Engineer: The target is an XRE family transcriptional regulator from Enterobacterales.

Target sequence: MEPFNFKQFWLGMSKDERDAFAEEAGTTAHYIMTHTQRKTRMPKKRFIDQLFKACKKRKPNLTKQELVLFFY

Starting nanobody: QVQLVETGGGLVQAGGSLRLSCAASGSISSLDFMGWFRQAPGKEREFVATIFLRDGGTYYADSVKGRFTISRDNGKNMVYLQMHSLKPEDTAIYYCAADDGGGPLNPGLIDYWGQGTQVTVSS

A model of the two together, with the target as the first chain:
């Protein structure tokens, strides 16, 4: 199973798309840009759950395990 | 663990100003942000403002932009919410919030909360 490339997915969005995605995940585009896509730390499970819900709206075939593997 | 204590709430006339304070203590070195939520009677707790502690970046709910300013005390674990041009719709219990998990907009992602301070704006 290959990890989902969250960094490429995130950086490929427009500013408006990134702002909307971040709000759906319960955070800001600033936080994702500076920390999450850079993997500066392992996200808490509840935050990964919200990231997954937002990712899945845009990538319906994505599994939670594929997203989690990005952070390992 | 982290303890948060709010002060500064009160009764104010519409168009008035208040400044809320939040003091953080305990295991605070790992916190990513501190911020404010509010809850009016019969409503869900809603996001107001957040400040990221490592770089000072701020983010505001649309309903308070231009009227509220979040700031922090340099070298202290104090965060402030300066509220101007207050409206009756701003009436709520205001809660200080903090976390190390990156979810400042969603109360379900936040582990540390203050006891709340009442803000009442009369018309």
């Amino acid at each position: 199973m290959e990890p989902f490339n969250f960094k490429q997915f995130w950086l490929g969005m427009s500013k408006d798309e990134r702002d909307a995605f971040a709000e759906e995940a319960g955070t800001t585009a600033h936080y994702i840009m500076t920390h999450t896509q850079r993997k500066t730390r392992m996200p808490k499970k509840r935050f990964i759950d919200q990231l997954f819900k937002a990712c899945k709206k845009r990538k319906p075939n994505l599994t939670k395990q594929e997203l989690v593997l990005f952070f390992y | 663990q982290v303890q948060l204590v709010e002060t500064g709430g009160g009764l104010v006339q519409a168009g008035g100003s208040l400044r809320l304070s939040c003091a953080a203590s305990g295991s605070i070195s790992s916190l990513d942000f501190m911020g404010w939520f509010r809850q009016a009677p019969g409503k869900e707790r809603e996001f107001v403002a957040t400040i990221f502690l490592r770089d000072g970046g701020t983010y505001y709910a649309d309903s308070v932009k231009g009227r509220f300013t979040i700031s922090r005390d340099n070298g202290k674990n104090m965060v402030y919410l300066q509220m101007h041009s207050l409206k009756p719709e701003d009436t709520a219990i205001y809660y200080c919030a903090a976390d190390d998990g990156g979810g400042p907009l969603n109360p379900g992602l936040i582990d540390y909360w203050g006891q709340g301070t009442q803000v009442t704006v009369s018309s």

Analyst: Every structure and binding outcome here is computed, not measured.

Engineer: The first mutant combines the binder substitutions D32G and L105Q. In CDR1, D32 hydrogen-bonds to target Y31 and salt-bridges R41. In CDR3, L105 lies against target E23 and G26 through T28, with a backbone hydrogen bond to G26. What happens?

Analyst: Predicted affinity is far lower, and no reliable complex emerges. Neither substitution can be blamed separately.

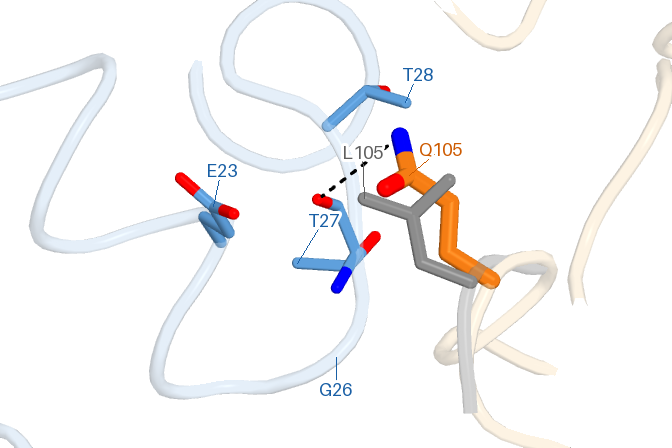
L105Q is shown with the old side chain gray, the new one orange, and target E23, G26, T27 and T28 blue. Each close-up shows one of several predicted models, with close polar atoms joined by dashes; some don't hold up in repeat predictions, and the text doesn't count them.

Engineer: What about P104E? That CDR3 proline rests on target T27.

Analyst: It ranks about level, so the starting design remains the incumbent. Glutamate hydrogen-bonds to target T27 and T28, contacts Y31 and makes a backbone bond with G26. Binder G102 loses its bond to T27, perhaps offsetting those gains.

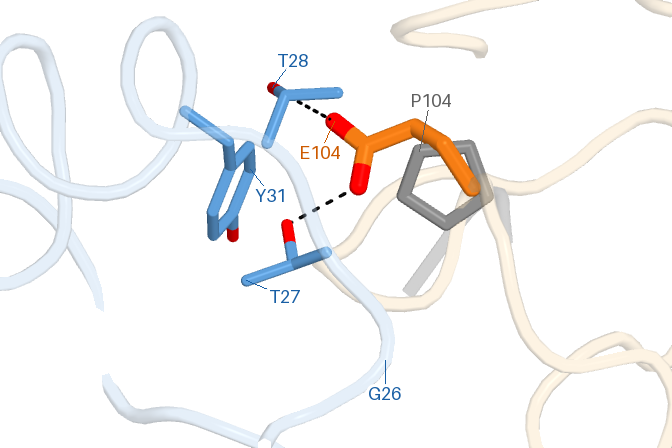
P104E appears beside target G26, T27, T28 and Y31.

Engineer: And F52L in CDR2, where the ring contacts target T28, H30 and Y31?

Analyst: It is expected to hurt, and its placement is uncertain. In this setting, leucine may cover that patch less well.

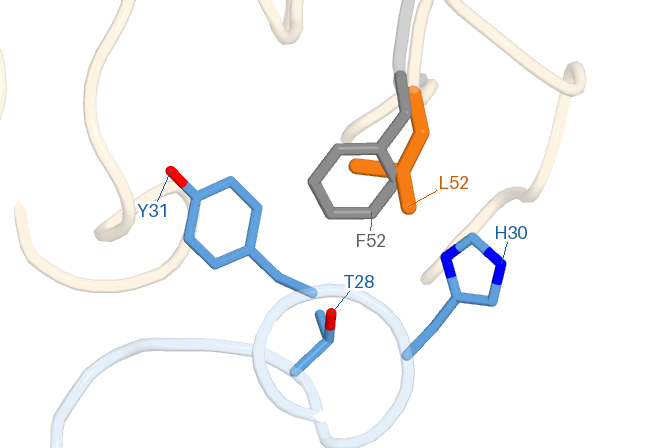
F52L is drawn with target T28, H30 and Y31.

Engineer: How does D32S fare, replacing the aspartate that bonds to target Y31 and R41?

Analyst: It ranks higher and becomes the incumbent. Serine only grazes those residues, so the contacts don't explain the gain, but the salt bridge appears dispensable.

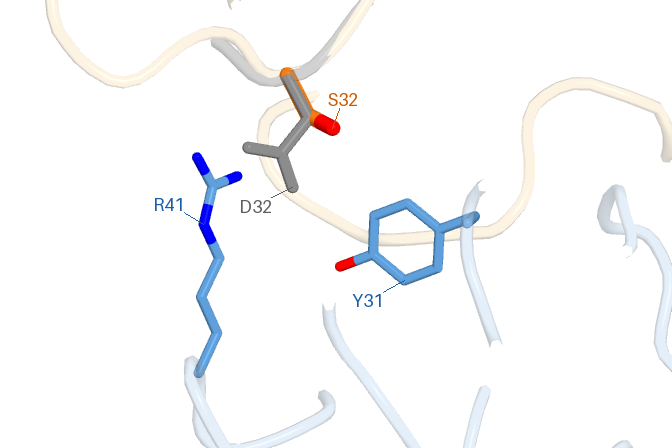
D32S is shown near target Y31 and R41.

Engineer: Next is G108P in CDR3, where the glycine backbone hydrogen-bonds to target R46.

Analyst: That mutant is much less likely to bind, by the model, and has no dependable pose. Proline restricts the backbone and lacks an amide hydrogen, either of which could upset this loop.

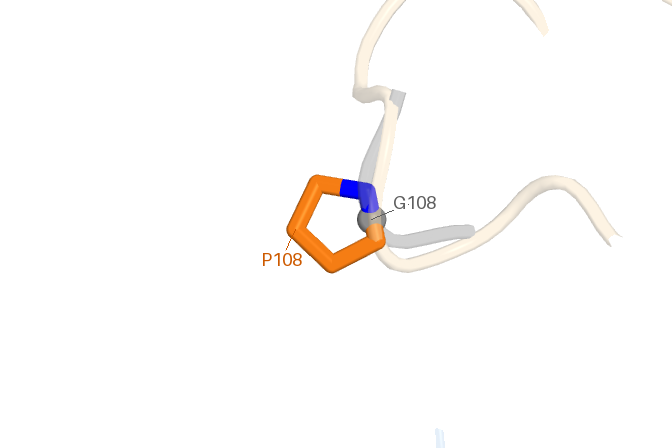
G108P is shown with no target residue close enough to draw.

Engineer: Suppose P104Q comes with I110Q, both in CDR3. P104 contacts target T27, while I110 just brushes R46.

Analyst: The pair is predicted to impair binding severely. The model cannot place it reliably, leaving each glutamine's role unclear.

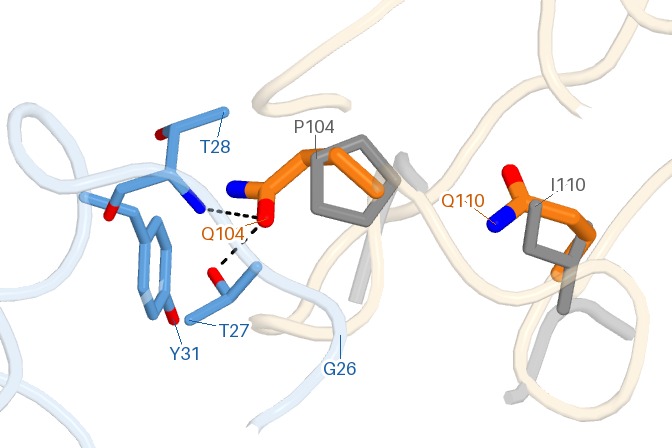
P104Q and I110Q appear with target G26, T27, T28 and Y31.

Engineer: What of L105I with L109G? L105 meets target E23, G26 and T27, and L109, also in CDR3, nestles against R46, F47 and Q50.

Analyst: This ranks far lower, without a trustworthy bound structure. Both nonpolar contacts may suffer, since one side chain changes its branching and the other disappears.

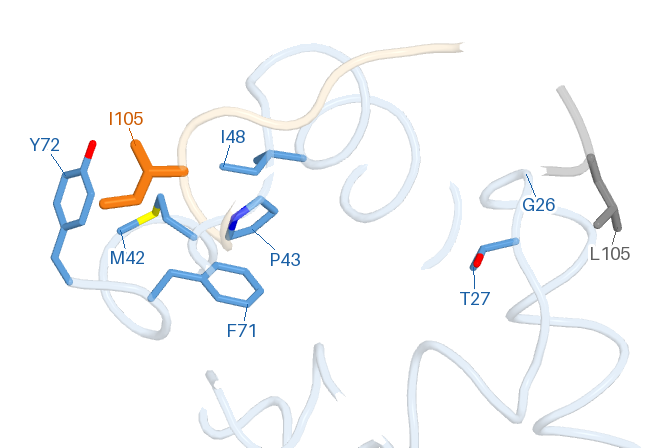
L105I, overlaid on the earlier design's pose, is shown with target residues including G26, T27, M42 and P43.

Engineer: Y59T shortens a CDR2 side chain that leans on target T28. Does that matter?

Analyst: Predicted affinity is lower. Threonine still reaches T28, but binder L105 loses contact with target E23, suggesting that the larger tyrosine supports neighboring packing.

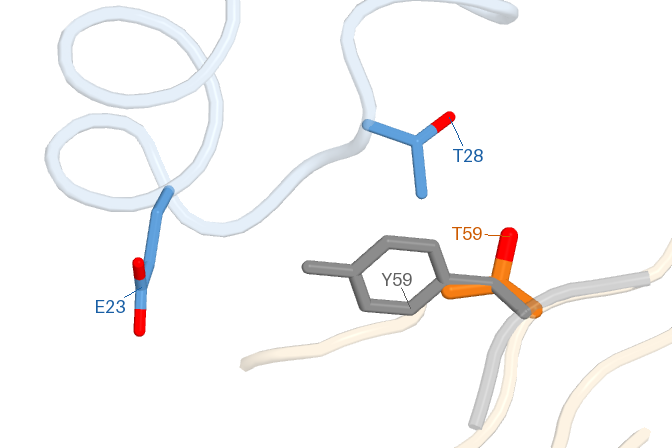
Y59T is drawn beside target E23 and T28.

Engineer: What does L109G do alone, at the contact with target R46, F47 and Q50?

Analyst: It is expected to hurt badly, and no convincing complex forms. Leucine probably anchors the loop by covering F47 and the nonpolar parts of its helical neighbors, which glycine cannot do.

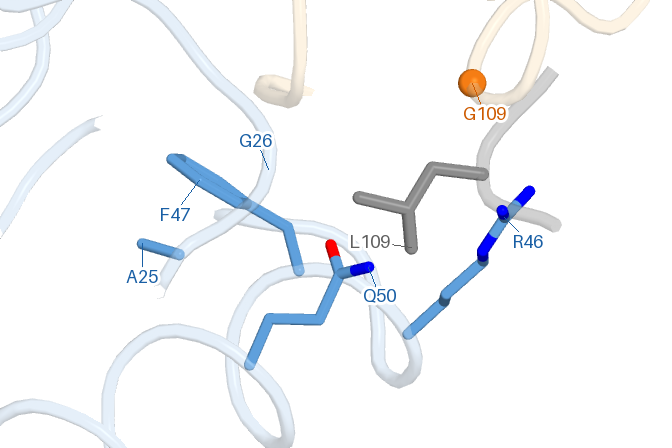
L109G appears with target A25, G26, R46, F47 and Q50.

Engineer: Then take L109E with I110Y, changing that same leucine and the isoleucine skimming target R46.

Analyst: The mutant ranks far below the incumbent, with its pose unresolved. Glutamate could in principle pair with R46, but burying a charge beside F47 is probably costly. The tyrosine may also contribute.

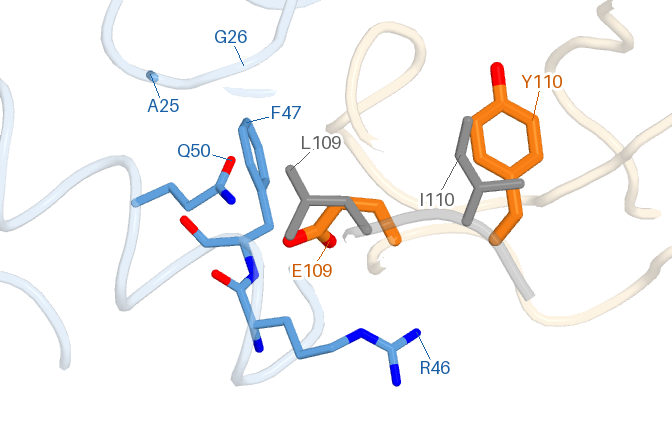
L109E and I110Y are shown with target A25, G26, R46, F47 and Q50.

Engineer: How about F52L with D32S in place? Here the ring touches target T28 and Y31.

Analyst: Predicted affinity is much lower, and the model finds no clear docking. Serine at binder position 32 is evidently not enough to accommodate the leucine.

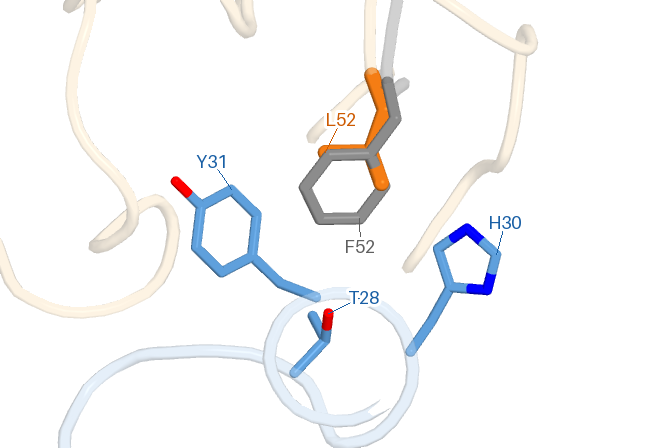
F52L is seen against target T28, H30 and Y31.

Engineer: And P104E on the D32S background, replacing the proline against target T27?

Analyst: Now it is predicted to improve binding, and it is kept. Glutamate again bonds to target G26, T27 and T28 and contacts Y31, while binder N106 meets G26. This time G102 trades its bond to T27 for one to Y31, which may explain the difference.

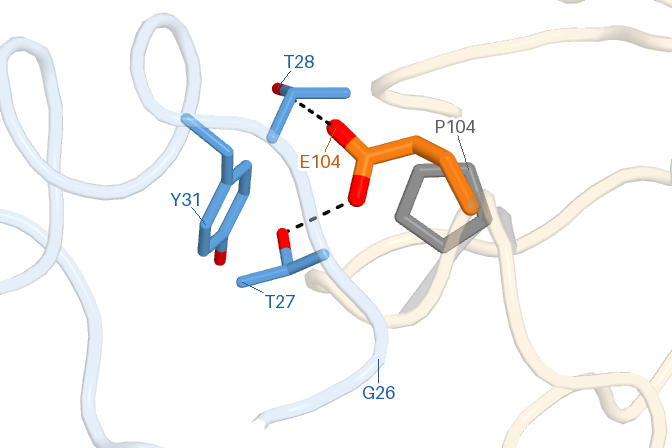
P104E is drawn among target G26, T27, T28 and Y31.

Engineer: With D32S and P104E aboard, what does L109G do? The leucine still sits against target R46, F47 and Q50.

Analyst: Binding is far less likely, by the model, with no credible pose. The added hydrogen bonds apparently cannot replace this nonpolar contact.

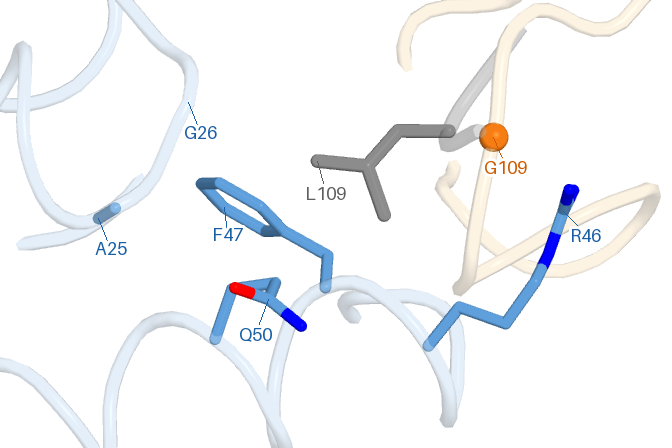
L109G, overlaid on the earlier design's pose, appears with target A25, G26, R46, F47 and Q50.

Engineer: Next is L105K, where leucine lies along target E23, G26, T27 and T28.

Analyst: It ranks much lower. Lysine salt-bridges E23 and keeps the G26 backbone bond and T28 contact, but loses the close packing against E23, G26 and T27. The charge pair seems a poor exchange for that fit.

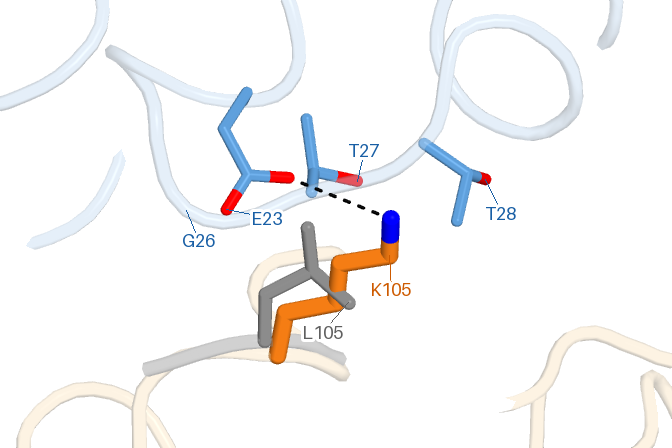
L105K is shown beside target E23, G26, T27 and T28.

Engineer: What about D55N in CDR2? The aspartate hydrogen-bonds to target H30.

Analyst: It is predicted to impair binding sharply. Asparagine retains that bond, so the negative charge may be what counts near histidine. CDR3 bonding also shifts, with E104 losing its backbone bond to target G26, so the cause is uncertain.

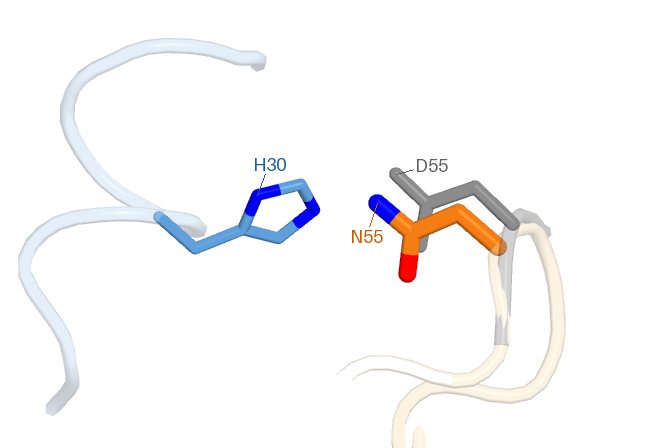
D55N appears next to target H30.

Engineer: Consider S30N with F52L. S30 in CDR1 only just reaches target R41, and F52 now contacts H30 and Y31.

Analyst: Predicted affinity is higher, and both join the incumbent. N30 makes a backbone hydrogen bond to target R41, while L52 touches H30, Y31, T34 and H35. Binder S32 also settles against R41, and D55 against H30. Since F52L alone ranks lower on earlier backgrounds, its fit may depend on N30, E104 or both. Neither new substitution earns the credit alone.

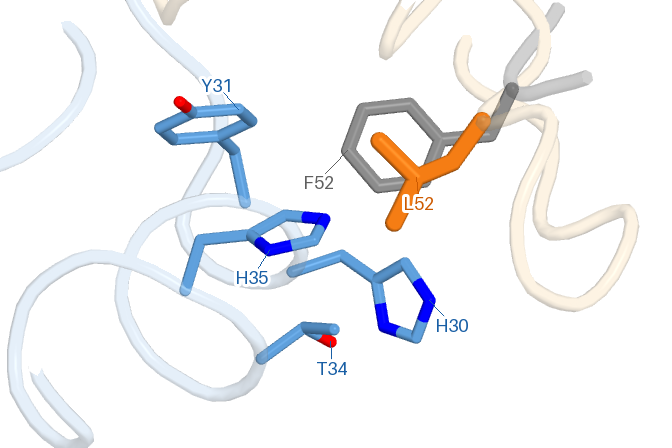
F52L is drawn with target H30, Y31, T34 and H35.

Engineer: And R54V? This CDR2 arginine rests against target H35, close to R38.

Analyst: It is expected to help and is carried forward. Valine preserves the H35 contact, and removing the positive charge probably relieves repulsion from R38.

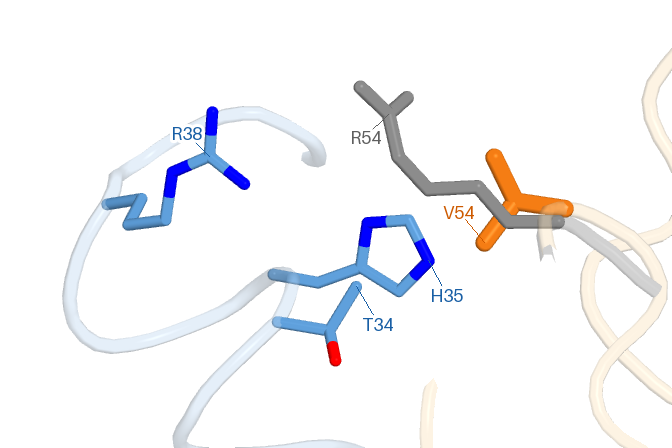
R54V is shown near target T34, H35 and R38.

Engineer: Which design is best overall?

Analyst: The one carrying S30N, D32S, F52L, R54V and P104E. It ranks far higher than the start and has a confidently predicted interface.

Final sequence: QVQLVETGGGLVQAGGSLRLSCAASGSISNLSFMGWFRQAPGKEREFVATILLVDGGTYYADSVKGRFTISRDNGKNMVYLQMHSLKPEDTAIYYCAADDGGGELNPGLIDYWGQGTQVTVSS

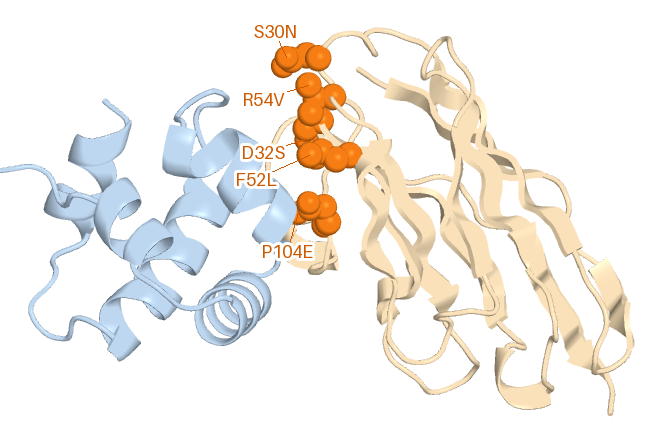
The whole final complex shows the target in pale blue, the binder in pale orange and the side chains that differ from the start as orange spheres.

Engineer: What does this target want from a binder?

Analyst: The predictions favor two leucines in CDR3: L109 against target R46, F47 and Q50, and L105 against E23 and the G26 to T28 loop. Binder E104 supplies hydrogen bonds to that loop. Acidic D99, D100 and D111 pair with target K44, and D111 also with R46, though no mutant tests them.

In CDR2, they favor aspartate at 55 for target H30, tyrosine at 59 over T28, and nonpolar side chains at 52 and 54 along the H30 to H35 helix, with leucine at 52 depending on context. In CDR1, neutral polar N30 and S32 appear to suit target R41.

They argue against proline at binder position 108, stripping the side chain from 109, lysine at 105, asparagine at 55 and positive charge near target R38.